# Nanobody mutations against a Paludibacter TIGR03067 protein

The target is a TIGR03067 domain-containing protein from Paludibacter, possibly a single domain of it. Its site combines largely hydrophobic strands with more polar loops.

Target sequence: MKTLASVAFMLLFALQAYAGKVDGTWKATFGAPDGGQGMEMTFKFATDGDKVTGSIATPQGDMPISNGKITETGFTFEIDFNGTTMKNTGTFKDDDTITLKAEGMPAPDGQDNPGLVLKRQK

Starting nanobody (VHH): QVQLQESGGGLVQPGGSLRLSCIASGRTDIIFAMGWFRQVPGKERTFVSGIGWGGGSTYYVNSVKGRFTISRDRAKNTVYLQMNSLKPEDTAVYYCAAYVNFYPYRYWGQGTQVTVSS

A model of the two together, with the target as the first chain:
Amino acid sequence: MKTLASVAFMLLFALQAYAGKVDGTWKATFGAPDGGQGMEMTFKFATDGDKVTGSIATPQGDMPISNGKITETGFTFEIDFNGTTMKNTGTFKDDDTITLKAEGMPAPDGQDNPGLVLKRQK
Amino acid sequence: QVQLQESGGGLVQPGGSLRLSCIASGRTDIIFAMGWFRQVPGKERTFVSGIGWGGGSTYYVNSVKGRFTISRDRAKNTVYLQMNSLKPEDTAVYYCAAYVNFYPYRYWGQGTQVTVSS
């Protein structure tokens, strides 16, 4: 059931669950699918209420995020990649592990969208 | 959507040098990064080196740092691996990989043999 009161309650509950957890520096390694050495991306996130801000250091260069927000299931944000806005959904596997998945960018033939696994940096 | 063709492998003595090339074709506009992997028979492919296509950041496995240099020529859609001070343990099939978009989707080349032997 999704009344206005129910939506507000679910968002407040999500803020208690996820605000502060997303804050910090997170690393994803790609190029080595078994978790060995590879290329890296570093995600820096901060929260202010239900808003998420930050940036990503990638092999392409640094990219700011936009329209970041806490959601009922984690958080979302957008990046501009080659002129296309990509929407990204983050979910927590545990306090130190985020899975990111994208919309709006098709997978190559024969590949699923595996997402990225982000590990919190200490 | 992206095709990769390696070249430059061969037989070389220890201490020698080789330069691998990999030419990308097809949807090269979506390339995010390129890299090199190597495989010894009976083992999994392992990462050797990578380079960002836009920003140019370079990455190396520790065993090749100081000996191998990755570079790219974006106008020719080509990545290079200069391999100096080659050792017998560098013997492998070397594969070019292209990563497309922000997420870790990959295309592979067919491989080129590098043999370091007396």

The target's strands present F30, M39, M41, F43, I56, F81, M86, L100 and L116, along with the polar N88. Its loops contribute G31, Q37, P59, Q60 and N82. Numbering is sequential along each chain and follows no antibody scheme.

All structures and binding effects here are computed predictions, not experimental observations. Each design mutates the reference, meaning the best nanobody so far, and is compared with it.

## Design 1: Y103F and R106D

With Y103F and R106D in CDR3, the design ranks far lower. Binder Y103 lies against target M86, L100 and L116 and hydrogen-bonds to N88, while binder R106 makes a backbone hydrogen bond to target Q111. The mutations remove a hydroxyl and reverse a charge, but the variant cannot be placed reliably, leaving the cause open.

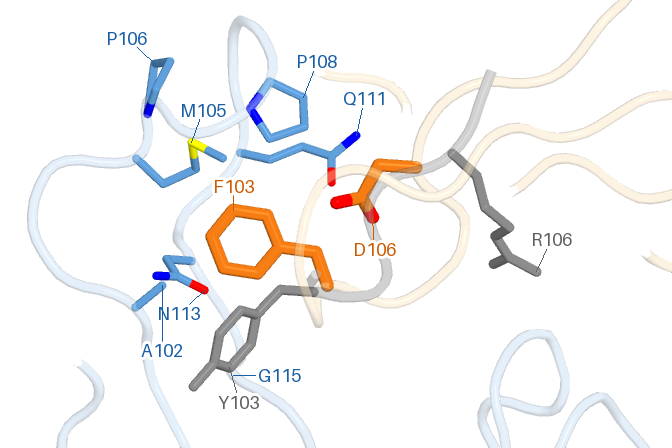
Y103F and R106D near target A102, Q111 and G115, with old side chains gray, new ones orange and target residues blue. Here and below, any dashes link polar atoms that lie close in one sampled model; the text counts only contacts that most of the models share.

## Design 2: G56M and Y59Q

The CDR2 pair G56M and Y59Q is predicted to be damaging. Binder G56 only grazes target P59, whereas binder Y59 covers target M39, E40 and P59. Losing that ring could matter, as could restricting the glycine's backbone, but the new pose is uncertain.

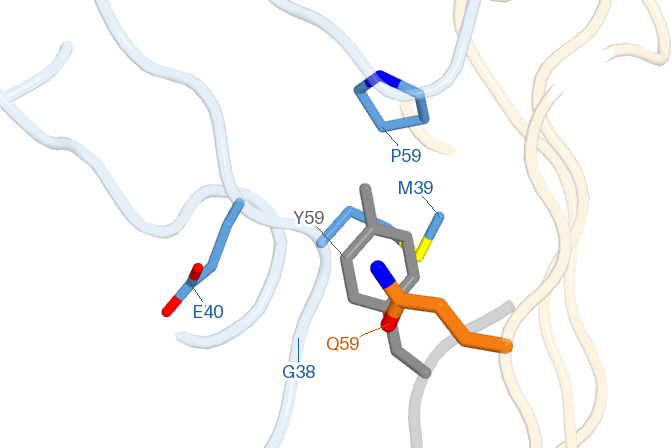
Y59Q beside target M39, E40 and P59.

## Design 3: F102W and Y105W

The calculation disfavors F102W with Y105W in CDR3. Binder W102 keeps the phenylalanine's hydrophobic partners and adds a hydrogen bond to target N88. Binder W105 meets target F30, giving up the tyrosine's contacts between A107 and P114. The pose shifts, separating binder F32 from target P59 and Q60, so local gains may be offset elsewhere.

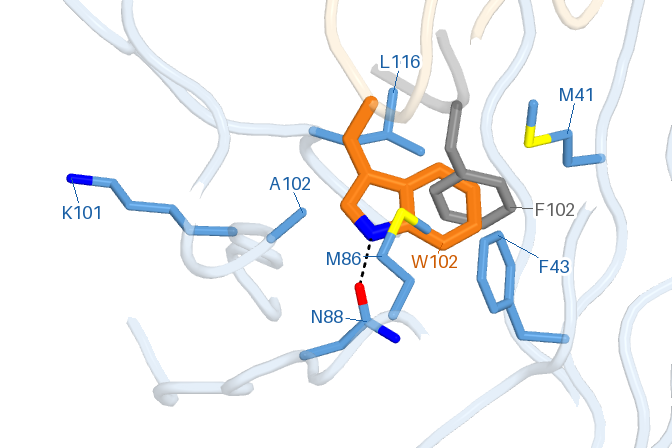
F102W among target M41, F43, M86 and N88.

## Design 4: S57I and Y99F

S57I in CDR2 with Y99F in CDR3 ranks higher and becomes the reference. Binder I57 rests on target P59, which serine hardly reaches. Binder F99 keeps target F30 and M39 and adds G31, while binder Y59 gains a hydrogen bond to the target's E40 backbone. Both mutations remove hydroxyls near nonpolar surfaces, and either could supply the benefit.

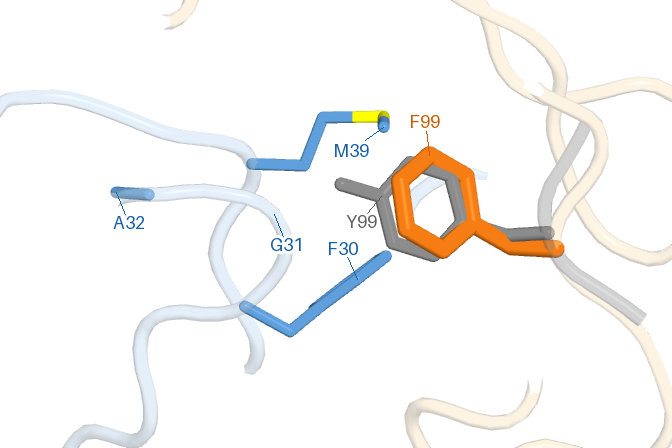
Y99F beside target F30, G31 and M39.

## Design 5: G54I and F99S

For G54I in CDR2 with F99S, the predicted effect is negative. Binder position 54 loses its backbone hydrogen bond to target Q60, and the short S99 retains only target F30. The nanobody also shifts, taking its F32 off target M41 and P59, which may add to the cost.

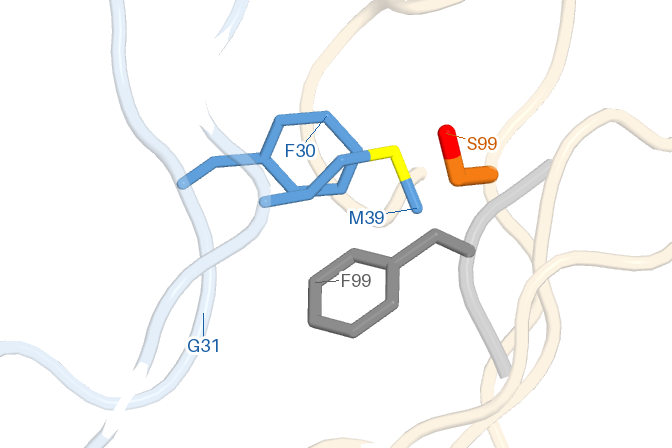
F99S near target F30, G31 and M39.

## Design 6: F99K and R106Y

F99K plus R106Y is strongly disfavored by the calculation. A charged lysine replaces the ring facing target F30 and M39, plausibly a poor match. Tyrosine replaces the arginine that has a backbone hydrogen bond to target Q111. No dependable pose shows their new contacts.

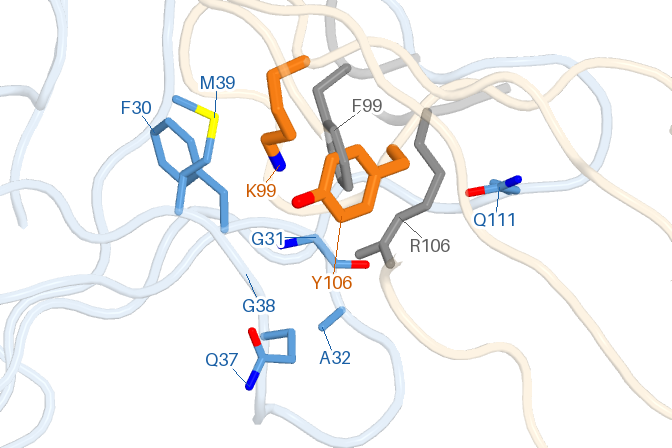
F99K and R106Y with target F30, M39 and Q111.

## Design 7: Y103R and P104R

Introducing Y103R and P104R gives a design that ranks lower. Binder Y103's broad packing and hydrogen bond to target N88 disappear, as does binder P104's packing against target F30 and L116. Both arginines merely skim the surface, suggesting that these hydrophobic strands accommodate charge poorly.

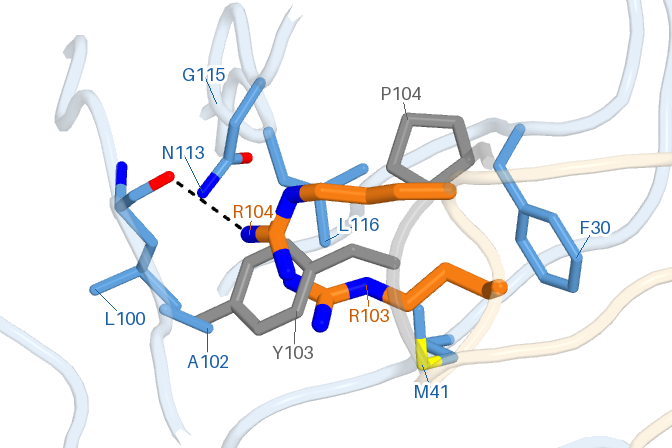
Y103R and P104R near target F30, L100, A102 and L116.

## Design 8: Y105W and R106K

Y105W with R106K has a negative predicted effect. Tryptophan settles against target F30 and M39 without the tyrosine's hydrogen bond to N113, and lysine lacks the backbone bond to target Q111. As in design 3, the pose moves and binder F32 loses contacts, so the larger ring may be hard to fit.

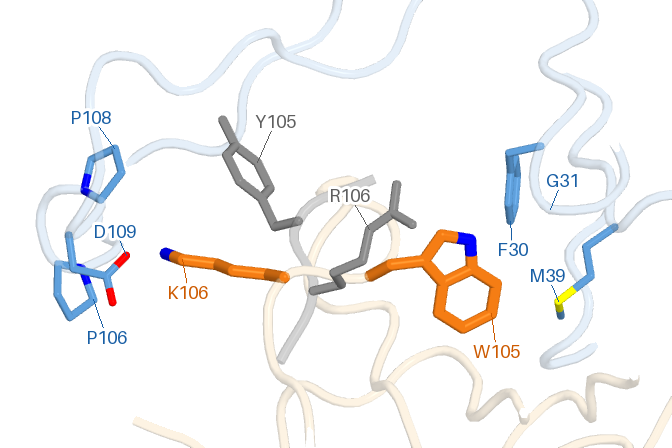
Y105W and R106K near target F30, M39 and P108, with the old binder laid onto the new pose.

## Design 9: P104G and Y105F

P104G with Y105F is predicted to be advantageous, and both are carried forward. Glycine gives up most of the proline's packing. Binder F105 stays against target A107, P108 and N113 and adds M105, but loses the N113 hydrogen bond. These contacts do not explain the gain, though a more flexible CDR3 might.

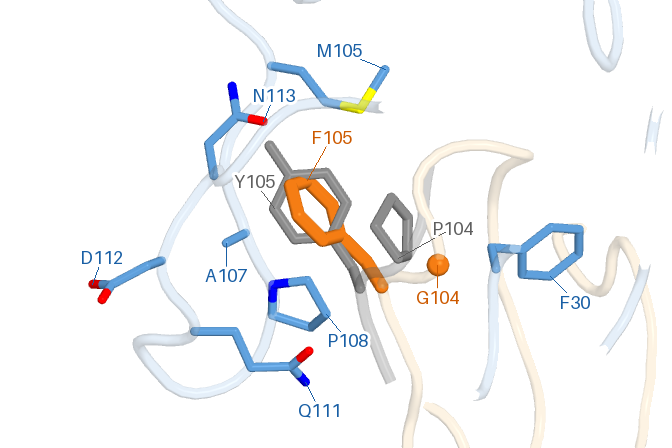
P104G and Y105F with target F30, M105, P108 and N113.

## Design 10: I31V and Y103K

I31V in CDR1 combined with Y103K ranks much lower. Binder position 31 brushes target Q60 either way. Binder K103 keeps only target A102 as a packing partner and loses the hydrogen bonds to N88 and the A102 backbone, making it the likelier cause.

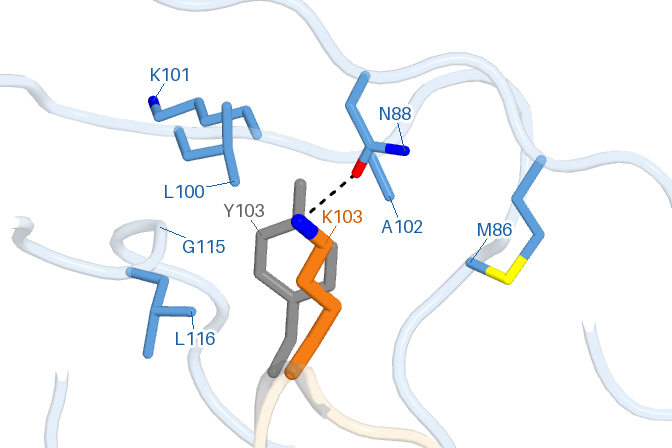
Y103K among target M86, N88, L100 and A102.

## Design 11: I31S and F99L

The predicted effect of I31S with F99L is strongly negative. Binder S31 has no lasting contact, and binder L99 holds target F30 but releases G31 and M39. The pose shifts and binder F32 leaves target F30, T58 and P59, suggesting disruption beyond the mutated sites.

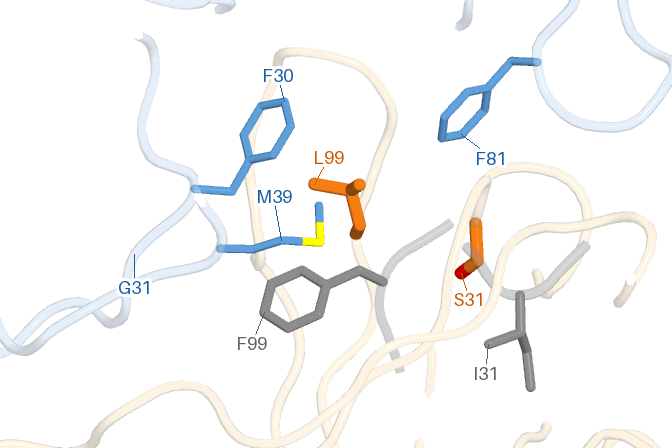
I31S and F99L with target F30, G31, M39 and F81.

## Design 12: I57T and F99Y

I57T and the reversion F99Y are together predicted to be highly damaging. Threonine loses the isoleucine's contact with target P59, and tyrosine loses target G31. This mirrors design 4 and suggests that those contacts help, again without separating the two positions.

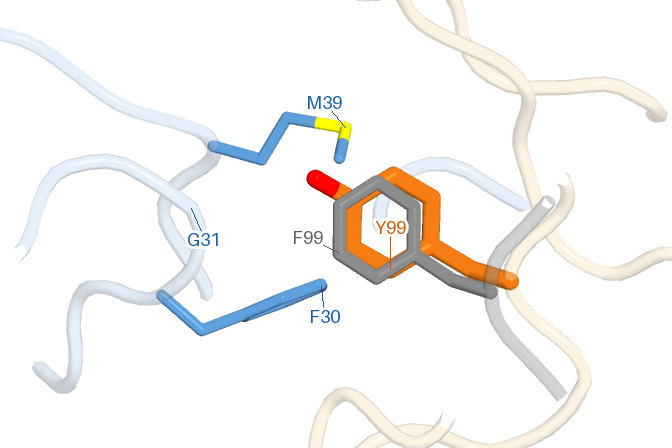
F99Y beside target F30, G31 and M39.

## Design 13: G54Q and F99S

G54Q with F99S is favored by the calculation and becomes the reference. Where glycine scarcely meets the target, binder Q54 makes a backbone hydrogen bond to target Q60 and a hydrogen bond to N82. Binder S99 surrenders the ring's packing, but binder F32 gains target M63 and binder N101 gains target M86.

Since F99S also appears in the lower-ranked design 5, glutamine's polar amide plausibly suits these loops better than isoleucine does. However, those designs also differ at binder positions 104 and 105.

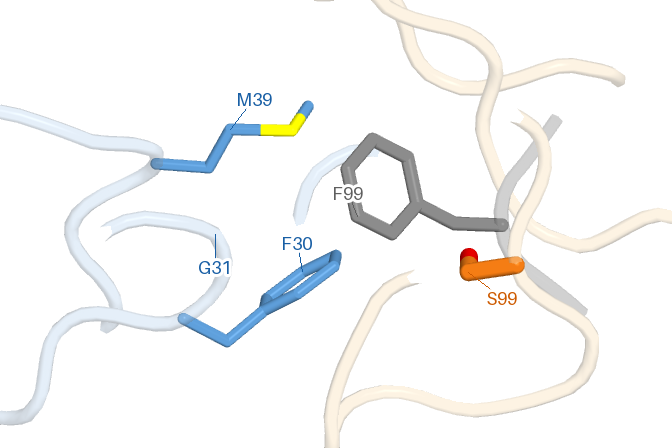
F99S with target F30, G31 and M39.

## Design 14: G50I and G52H

G50I and G52H in CDR2 rank far below the reference. Both glycines lightly contact target M39, and binder G52 also approaches target P59 and Q60. Large side chains may crowd this space, although the variant's placement is too uncertain to confirm it.

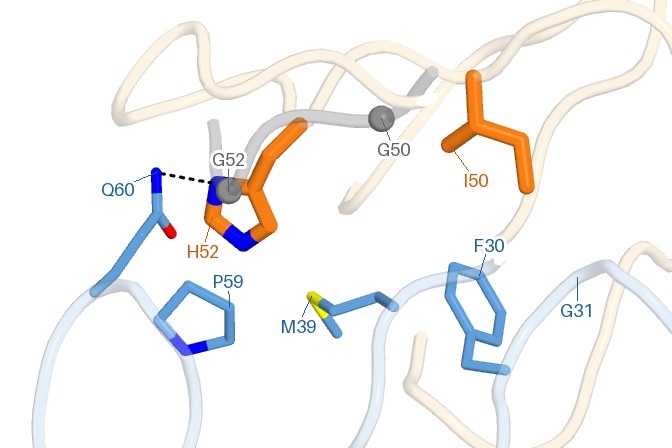
G50I and G52H near target M39, P59 and Q60.

## Design 15: F32T and G104N

The calculation heavily disfavors F32T in CDR1 with G104N. Binder F32 spans target F30, P59, Q60, M63 and F81, while binder G104 just reaches target F30. Threonine probably cannot cover the same surface, and asparagine may constrain CDR3, but no reliable pose emerges.

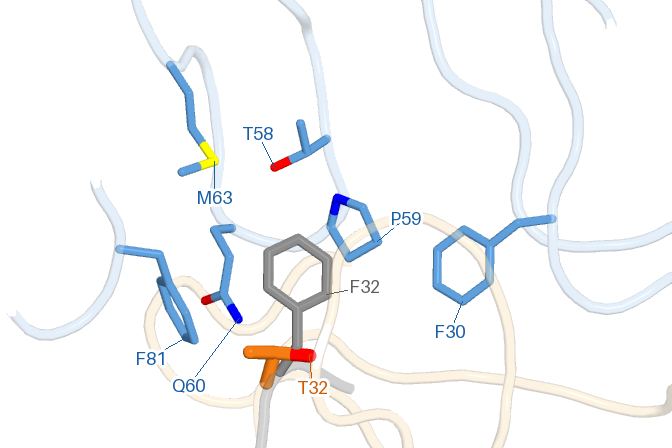
F32T near target F30, P59, M63 and F81, with the variant laid onto the earlier design's pose.

## Design 16: F32L and G52Y

Pairing F32L with G52Y has a large negative predicted effect. Leucine retains only target F30 and F81. Binder Y52 adds packing and a hydrogen bond to the target's E40 backbone, yet binder D29 and Q54 lose their bonds to target N82. The new contacts apparently fail to compensate.

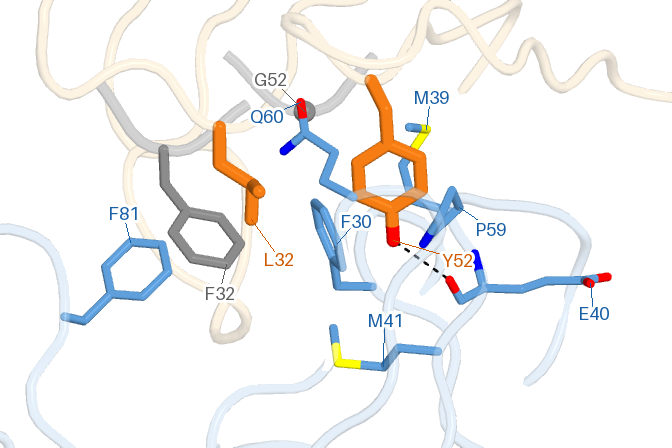
F32L and G52Y among target F30, M39, E40 and F81.

## Design 17: G56V and F102V

G56V with F102V is predicted to be severely damaging. Binder position 56 loses only a glancing contact with target P59. Binder F102 reaches target F30, M41, F43, I56, M86 and L116, whereas valine reaches just M41, probably leaving this hydrophobic pocket underfilled.

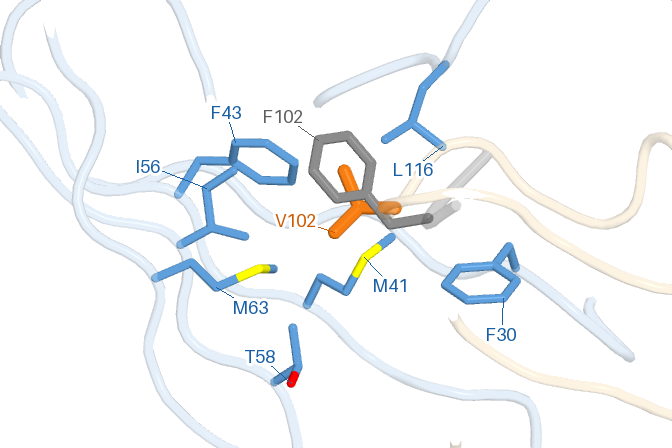
F102V among target F30, M41, F43 and I56.

## Design 18: I30W and N101V

With I30W in CDR1 and N101V in CDR3, the design ranks far lower. Binder position 30 stays marginal beside target F81, and binder V101 keeps target M86 while adding M105. Binder F102 loses target F30, but the contacts do not clearly explain so large a drop.

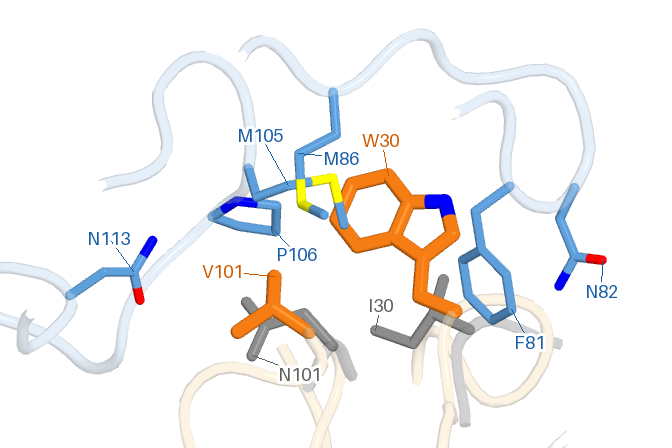
I30W and N101V near target F81, N82, M86 and M105.

## Design 19: G50S and I57R

G50S plus I57R is strongly disfavored by the calculation. Binder position 50 still only brushes target M39. Binder R57 forms a salt bridge with target D62 but loses the isoleucine's packing and backbone hydrogen bond with target P59. Binder F32 also leaves target F30 and P59, and these losses may outweigh the charge pairing.

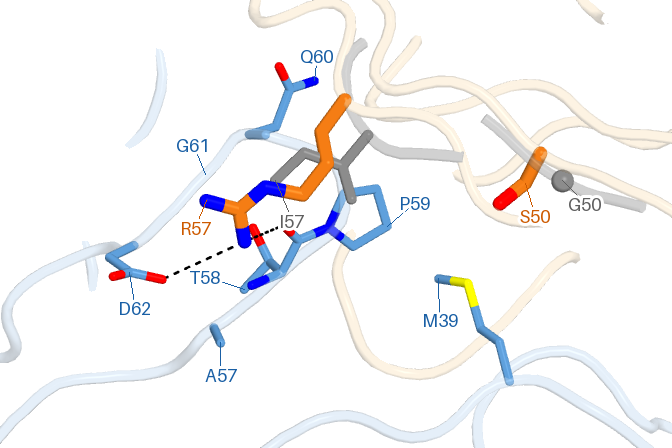
G50S and I57R with target M39, P59, G61 and D62.

## The final design: G54Q, S57I, Y99S, P104G and Y105F

Design 13 is the overall best, accumulating the changes from designs 4, 9 and 13. It ranks far higher than the starting nanobody, and its interface is predicted with confidence.

Final sequence: QVQLQESGGGLVQPGGSLRLSCIASGRTDIIFAMGWFRQVPGKERTFVSGIGWQGGITYYVNSVKGRFTISRDRAKNTVYLQMNSLKPEDTAVYYCAASVNFYGFRYWGQGTQVTVSS

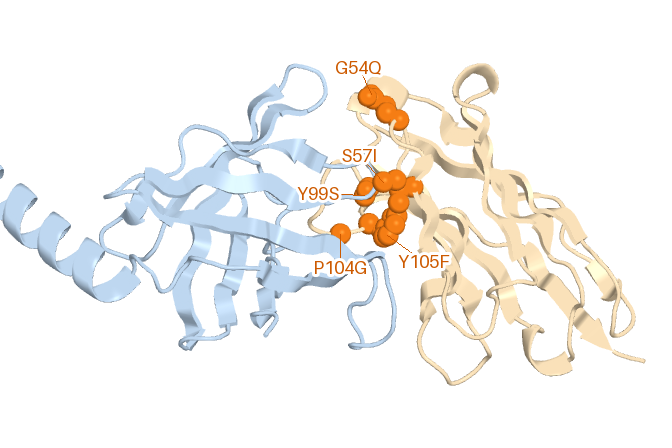
The final complex, with the target pale blue, the binder pale orange and side chains that differ from the start as orange spheres.

## What the target wants from a binder

The predictions favor aromatic rings against the hydrophobic strands. Binder F102 occupies the pocket around target M41, F43 and I56, and binder Y103 combines packing with a hydrogen bond to target N88. Binder F32 bridges target F30, P59 and F81, while binder Y59 and framework F47 cover target M39.

In CDR2, the favored combination has a polar Q54 toward target Q60 and N82, a nonpolar I57 on target P59, and glycines at binder positions 50, 52 and 56. In CDR3 it pairs G104 with F105, whose ring lies on target F30, G31 and M39 in the final model. Binder position 99 appears to depend on context, since phenylalanine and serine each feature in an improvement.

The predictions argue against smaller side chains at binder positions 32 and 102, positive charge at 57 or 103, bulk at 52 and tryptophan at 105. Because every design changes two residues, each of these preferences remains an inference.